The target is a HEPN domain-containing protein from Hyphomicrobiales, and the sequence used here may be a single domain of it. Its binding site is a largely helical surface, bordered by loops, that mixes aliphatic, aromatic and polar side chains.

Target sequence: MKAEELRARRILAFRDLAAQELDAARLLAEGHGAQAAYFLQQSVEKLARGLLEMLDIPVGPTHNIQQLARMMDGRPEWTERFAALDELSVASTRYRYPGPKGNISTVDPKRLGELIVAVTALHEEFAAVLTAFTRKNGG

Starting minibinder, 78 residues: GLVLSMEMPMDESDFDFFIDMAKGWEKDDPDVTFDVDFEKLKKPGGKLTMSSKDGNTKMELTNVSKNSARLRIYKKEN

Backbone model:
């Protein structure tokens, strides 16, 4: 299989996994807030990785959305978009590194709902970018 | 009944990340409890099962192999 075909398959795999992870987050939101937040983070991370694949930028193992966003150099609208969702990565950091006051963040159900809406919108934006990418490279 | 079943790539570091997030968020939510040995979850065959307090949602995460996990979500129907 040629390198271009493998890259395209990885982009589509990231999109498909991200969509399933968003579905998981929605189903878990009531009653399993921590797990829903985890799958929201995973969904956003997969979209970020899919975009970085389209930009042909290699990525190491990281769960930090802001770090991924900074790698989207030359696309400031995407950098800002993903950086705004970094609170999902910050929750992960708080588990490993307690906040400045030694506290552990809790899941606010209202905020979780807002994040689900924001990630849904991100998926729609990603779909438009992917369509443009496939048309340019398929045409 | 079963409303979601998906398999996903997850290695040991991915399980560490999942566990880290779940532990911190669960500490401040008394309505959620884990029935799991986290060391066993990180190995193939390990399983985490969670039920919401009202019994309406059950989540099951299985470590399938070194690089794969399976998520199943069950919803109670009315």
């Amino acid at each position: 299989m040629k390198a271009e075909e493998l890259r395209a398959r990885r982009i589509l795999a990231f999109r498909d996994l991200a969509a399933q992870e968003l579905d998981a987050a929605r189903l878990l939101a009531e009653g399993h807030g921590a797990q829903a937040a985890y799958f929201l983070q995973q969904s956003v991370e997969k979209l970020a990785r899919g975009l970085l694949e389209m930009l042909d930028i290699p990525v190491g193992p990281t769960h930090n959305i802001q770090q991924l966003a900074r790698m989207m150099d030359g696309r400031p609208e995407w950098t800002e978009r993903f950086a705004a969702l970094d609170e999902l990565s910050v929750a992960s950091t708080r588990y490993r590194y307690p906040g400045p006051k030694g506290n552990i963040s809790t899941v606010d159900p209202k905020r979780l709902g807002e994040l689900i809406v924001a990630v849904t919108a991100l998926h729609e934006e990603f779909a438009a970018v992917l369509t443009a990418f496939t048309r340019k490279n398929g045409g | 009944g079963l409303v979601l079943s998906m398999e996903m790539p997850m290695d040991e570091s991915d399980f560490d990340f999942f566990i880290d997030m779940a532990k911190g968020w669960e500490k401040d939510d008394p309505d959620v409890t884990f029935d799991v040995d986290f060391e066993k979850l990180k190995k193939p065959g390990g399983k985490l099962t969670m039920s919401s307090k009202d019994g309406n949602t059950k989540m099951e995460l299985t470590n399938v192999s070194k690089n794969s996990a399976r998520l199943r979500i069950y919803k109670k129907e009315n």

In the starting design, the binder's first and fourth strands lay Val3, Leu4 and Ile73 over a hydrophobic patch formed by target Ala24, Leu27 and Leu28. The binder's helix gathers Phe17, Phe18 and Met21 around target Tyr38, while its middle strands meet target His32 and Gln35. All structures and effects on binding described here are computed rather than measured. Each variant is made from the best binder so far, the incumbent, and compared with it.

The first variant combines D20P and M21L, and predicted affinity falls. In the binder's helix, Asp20 forms a salt bridge with target Arg96, whereas proline finds no lasting partner. Leu21 gives up methionine's contacts with target Tyr38 and Tyr95, only grazing Ala34 and Gln35, and the binder shifts. Proline may distort the helix, but the two effects cannot be separated.

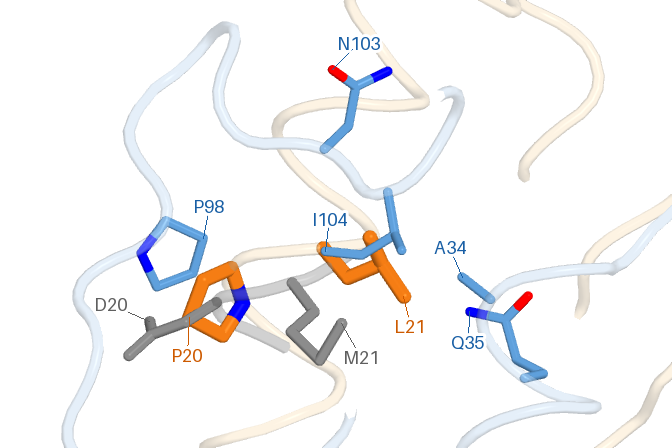
D20P and M21L near target Ala34, Gln35, Pro98 and Ile104, with old side chains in gray, new ones in orange and target residues in blue. Throughout, dashed lines are the polar contacts of just the one model drawn; some don't hold up in repeat predictions, and the text doesn't count them.

With L4S and D28V, predicted affinity is essentially unchanged, and the incumbent stays. Serine in the first strand loses most of leucine's contact with target Ala24 and Leu27, while valine in the helix settles against target Gly102 and Ile104. The binder moves and its Met6 reaches target Ala24, so gains may offset losses.

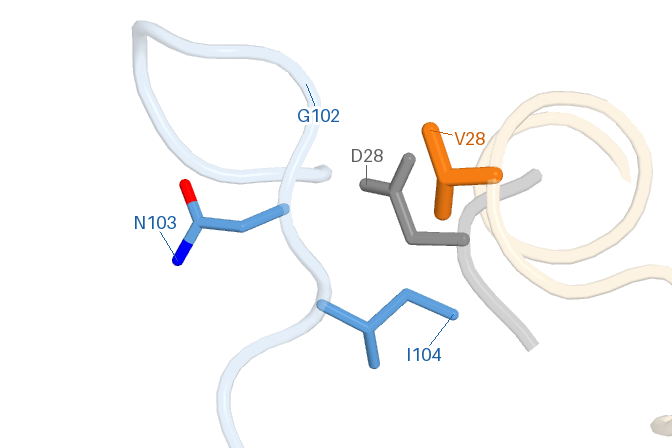
D28V beside target Gly102, Asn103 and Ile104.

M50Q alone makes little difference to predicted binding and is not kept. Methionine in the second strand rests against target Gln35; glutamine instead hydrogen-bonds to both Gln35 and His32. This polar part of the target appears to accept either arrangement here.

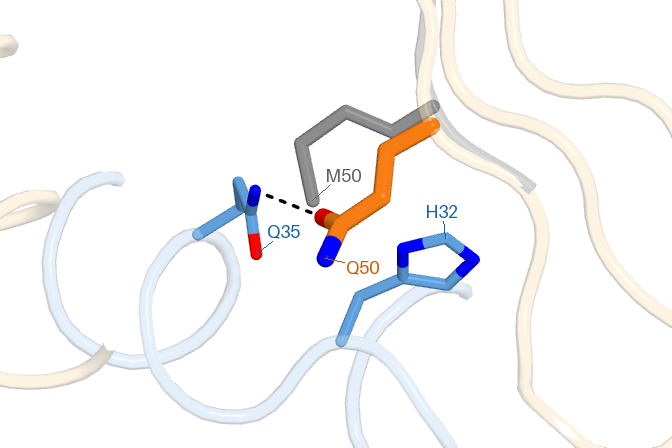
M50Q with target His32 and Gln35.

T33V leaves predicted affinity about level and is set aside. Neither side chain at this binder loop position holds a contact with the target. The salt bridge from binder Asp20 to target Arg96 disappears, which suggests that it is dispensable.

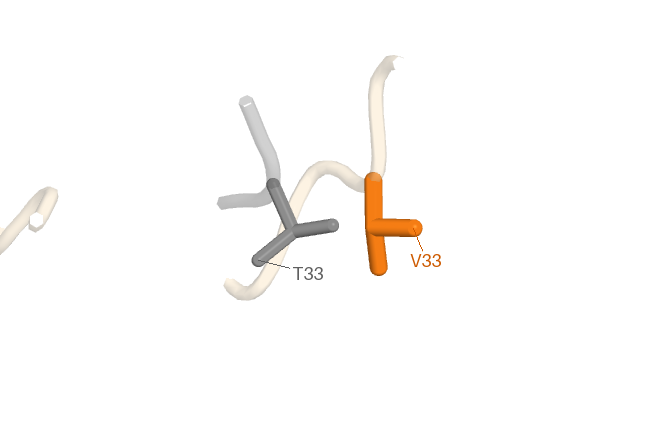
T33V, with no target residue near enough to be drawn.

Pairing M21L with M59E has no clear effect on predicted binding, so the starting design remains the incumbent. Leu21 exchanges target Tyr38 and Tyr95 for Ala34 and Gln35. In the third strand, Glu59 preserves methionine's packing against target Leu28 and Gln35 and adds hydrogen bonds to His32 and Gln35. Either leucine is tolerated or glutamate compensates for it.

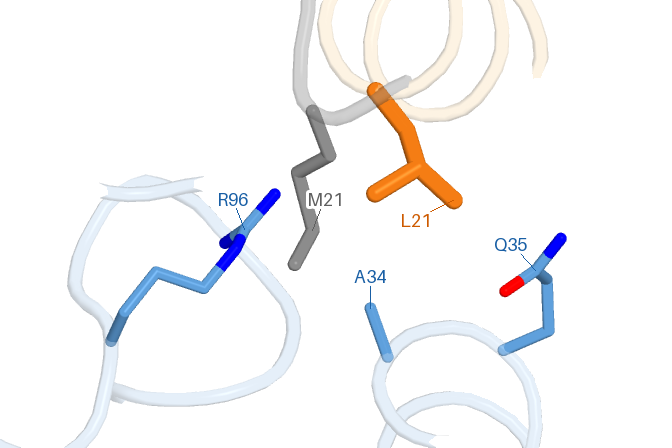
M21L with target Ala34, Gln35 and Arg96.

P9V together with M59S is predicted to impair binding. The binder's loop loses the contact of Pro9 with target Leu17. Ser59 hydrogen-bonds to target Gln35 but no longer reaches Leu28. Since glutamate keeps that packing, length may matter more than polarity at position 59, although the loss of proline could equally explain the decline.

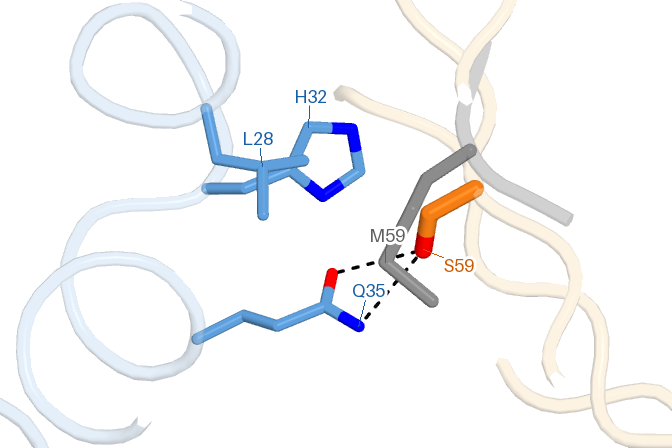
M59S with target Leu28, His32 and Gln35.

With K27E, predicted affinity rises, and the variant becomes the incumbent. Lysine at this helix position has no stable target contact, whereas glutamate lies against target Ile104, and binder Met21 gains contact with target Gln41. No new salt bridge appears, so the benefit may come from a better seating of the helix.

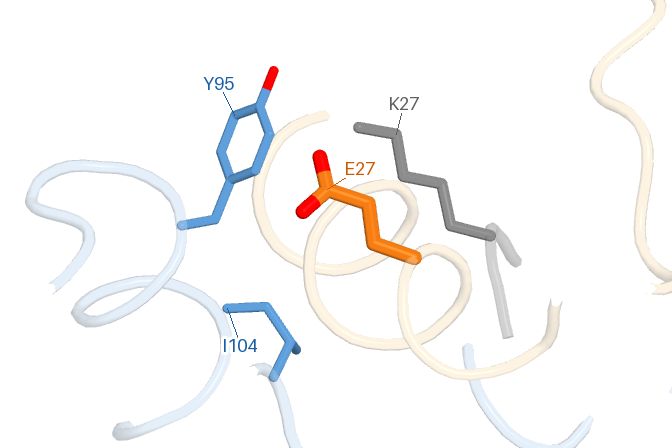
K27E with target Tyr95 and Ile104.

Adding M8P and W25Q is predicted to improve binding, and both are carried forward. Proline keeps methionine's contact with target Phe39 and may stiffen the binder's loop. In the helix, Trp25 packs against target Ala34, Ala37, Ala91 and Val107, while glutamine only brushes Ala34, Gln35 and Ser105. These reduced contacts do not explain the gain, and neither change can be credited alone.

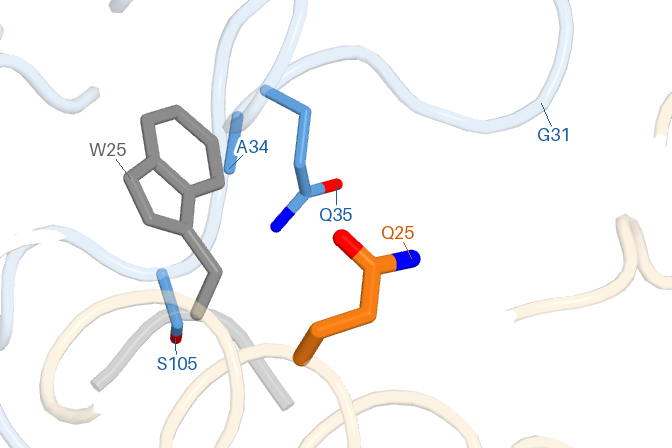
W25Q with target Gly31, Ala34, Gln35 and Ser105.

When M50I and K58F are introduced, predicted affinity falls sharply. In the incumbent's middle strands, Met50 lies against target Gln35 and Lys58 skims target His32. The variant cannot be placed reliably on the target, so its contacts are unknown. A branched or aromatic side chain may fit poorly near this polar surface.

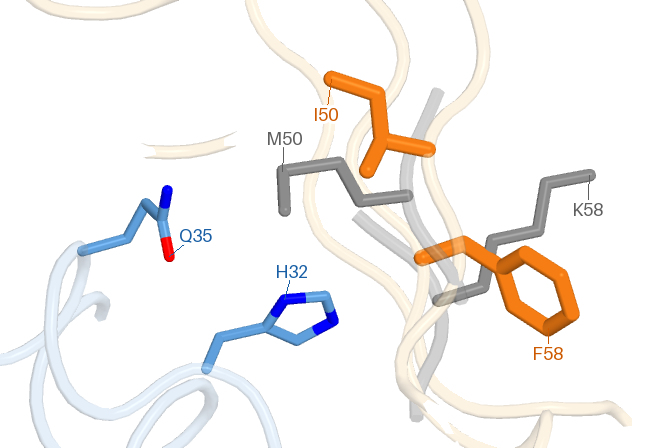
M50I and K58F with target His32 and Gln35.

M21I with E27Y is predicted to impair binding severely. Before these helix changes, binder Met21 contacts target Ala34 and Ile104, and Glu27 lightly touches target Lys101. Afterwards, no dependable binding arrangement emerges. Isoleucine's branching may suit the helix poorly, and tyrosine removes a negative charge near a lysine, but both explanations are conjecture.

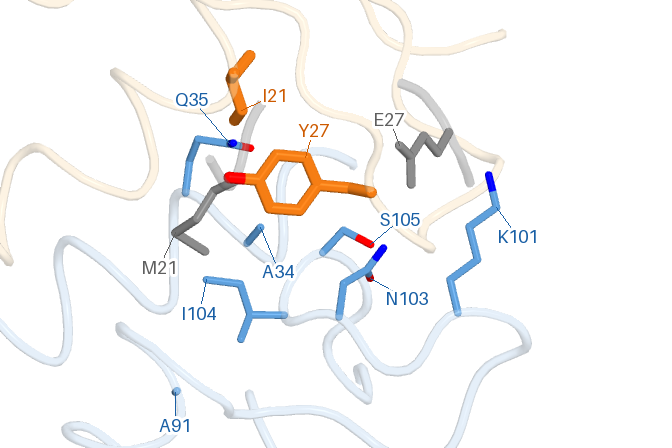
M21I and E27Y overlaid on the incumbent's pose, near target Ala34, Gln35, Lys101 and Ile104.

For E27L combined with K58F, predicted affinity falls steeply. The original side chains make only glancing contacts, with target Lys101 and His32 respectively, and the variant's position on the target is uncertain. Both changes replace a peripheral charge with a hydrophobic group. K58F is shared with an earlier steep fall, but its own effect is not isolated.

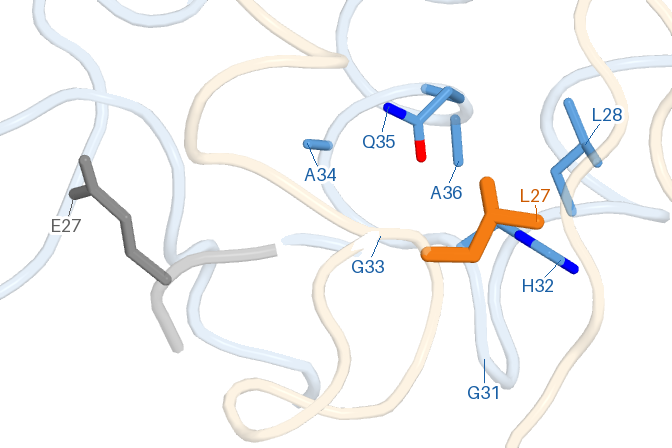
E27L overlaid on the incumbent's pose, with target Leu28, His32, Ala34 and Gln35.

S5N and D28N together are predicted to improve binding, and this variant takes over as incumbent. Position 5, in the first strand, makes no sustained target contact with either residue. In the helix, Asp28 hydrogen-bonds to target Ser105, whereas Asn28 bonds to the backbone of Ile104 and lies against Thr106. An amide can donate as well as accept hydrogen bonds, which may suit this target loop, though S5N could contribute indirectly.

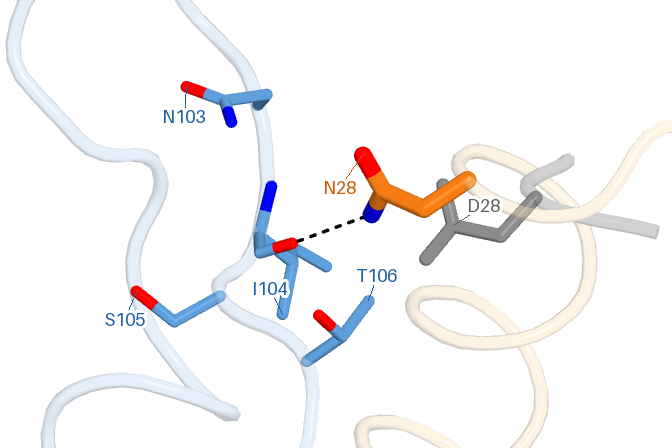
D28N beside target Asn103, Ile104, Ser105 and Thr106.

The combination of V32L and M50Q brings a large fall in predicted affinity. Binder loop position 32 has no steady partner before or after. Gln50 retains methionine's contact with target His32 and replaces packing against Gln35 with a hydrogen bond. Elsewhere, binder Pro8 leaves target Phe39, and binder Asn28 and Lys75 lose their bonds to the target backbone. Because M50Q is neutral in the starting design, either V32L or the altered background is probably involved.

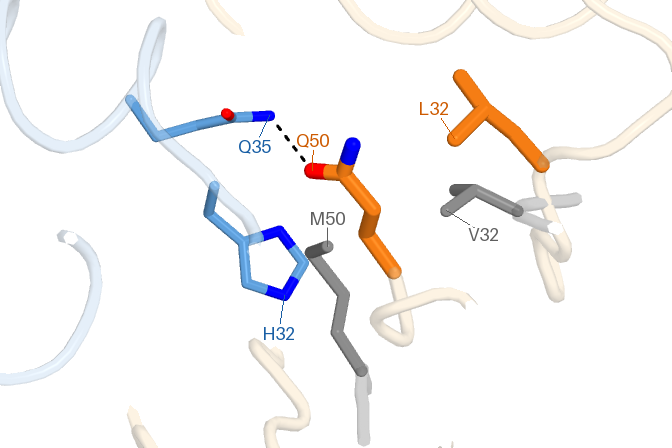
M50Q and V32L with target His32 and Gln35.

S52T with L61F is predicted to impair binding greatly. In a binder loop, threonine keeps serine's contacts with target Gly31 and His32 but loses the backbone hydrogen bond to His32. Neither leucine nor phenylalanine at third-strand position 61 engages the target. The lost bond may matter, or the larger ring may disturb the binder's own packing.

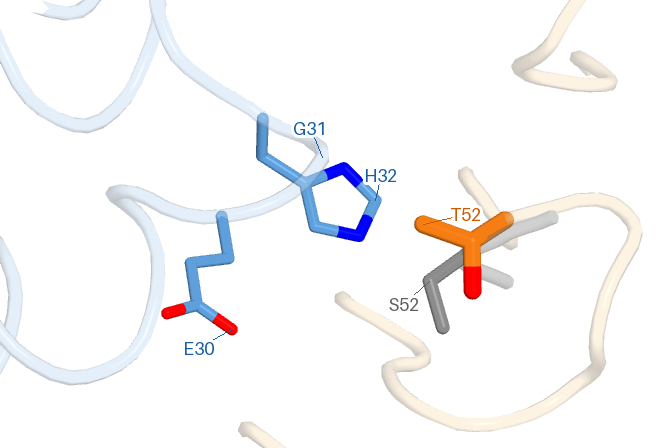
S52T beside target Glu30, Gly31 and His32.

Under G24Y and T57S, predicted affinity holds roughly steady, and the incumbent is retained. Helix residue Gly24 scarcely meets target Ile104 and Thr106, whereas tyrosine packs against Ile104 and bonds to its backbone. However, binder Asn28 loses its own bond to that backbone. In the third strand, Ser57 still hydrogen-bonds to target His32 but lacks threonine's packing. The variant appears to trade contacts of similar worth.

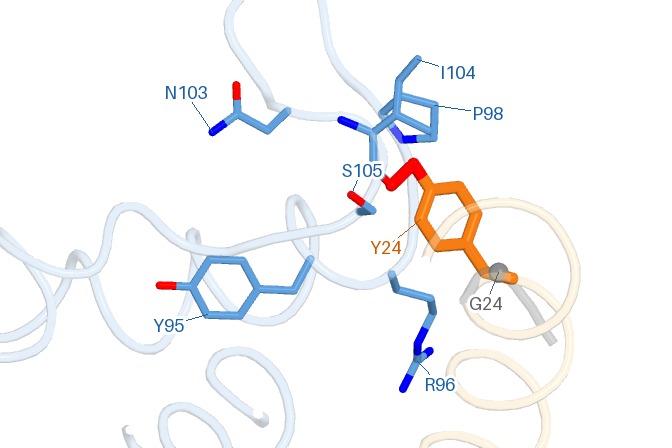
G24Y with target Tyr95, Arg96, Asn103 and Ile104.

With E12K alone, predicted affinity falls markedly. Neither residue at this helix position has a persistent target contact, yet the binder shifts, its Val3 leaving target Leu27 and its Leu4 leaving both Ala24 and Leu27. The charge reversal presumably acts indirectly, by a route that the contacts do not reveal.

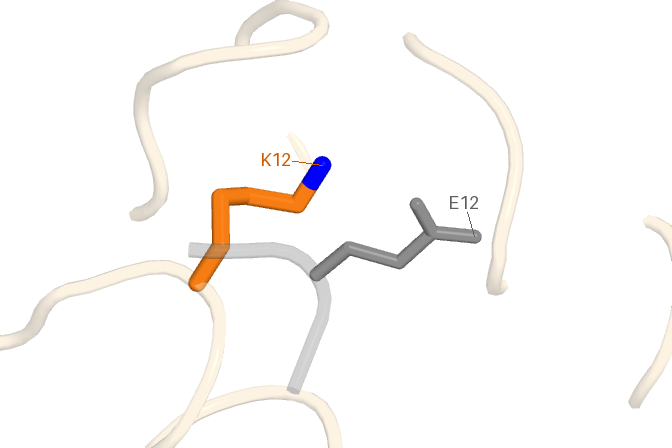
E12K, with no target residue within drawing distance.

The best design overall carries S5N, M8P, W25Q, K27E and D28N. Its predicted affinity is far above that of the starting design, and its interface is modelled with confidence.

Final sequence: GLVLNMEPPMDESDFDFFIDMAKGQEENDPDVTFDVDFEKLKKPGGKLTMSSKDGNTKMELTNVSKNSARLRIYKKEN

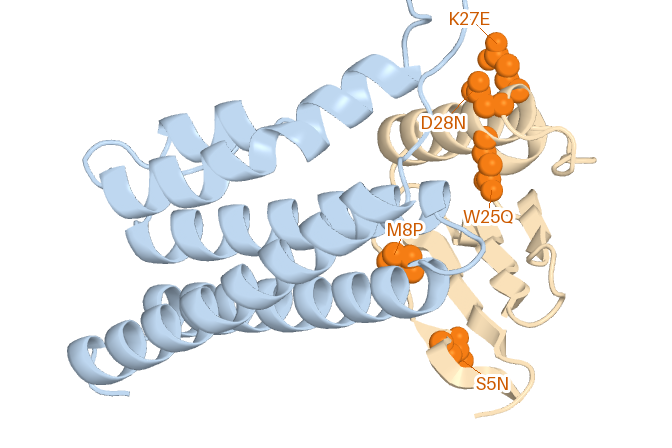
The whole final complex, with the target in pale blue, the binder in pale orange and side chains that differ from the start as orange spheres.

Against this target, the predictions favor hydrophobic packing on the helices combined with hydrogen bonds to the loops. Aliphatic binder residues Val3, Leu4 and Ile73 cover the patch around target Leu27, whose backbone bonds to binder Lys75. Binder Pro8 and Leu71 meet target Phe39, Pro9 reaches target Leu17, and Phe17, Phe18 and the flexible Met21 surround target Tyr38. Several of these positions are never varied, so their importance is inferred from the structure alone.

Near target His32 and Gln35, the favored binder has long side chains at 50 and 59, with Ser52 and Thr57 making backbone hydrogen bonds. Its helix presents Gln25 to target Gln35, and Glu27 and Asn28 to the target loop around Ile104. Of the retained changes, only K27E has a benefit shown in isolation.

The predictions argue most directly against lysine in place of binder Glu12. From paired changes, they also caution against proline at 20, serine at 59, β-branched residues at 9, 21, 50 or 52, bulky hydrophobic residues at 27 or 58, and larger side chains at 32 or 61. Added hydrogen bonds do not by themselves ensure higher predicted affinity, and a position without target contacts is not necessarily free to change.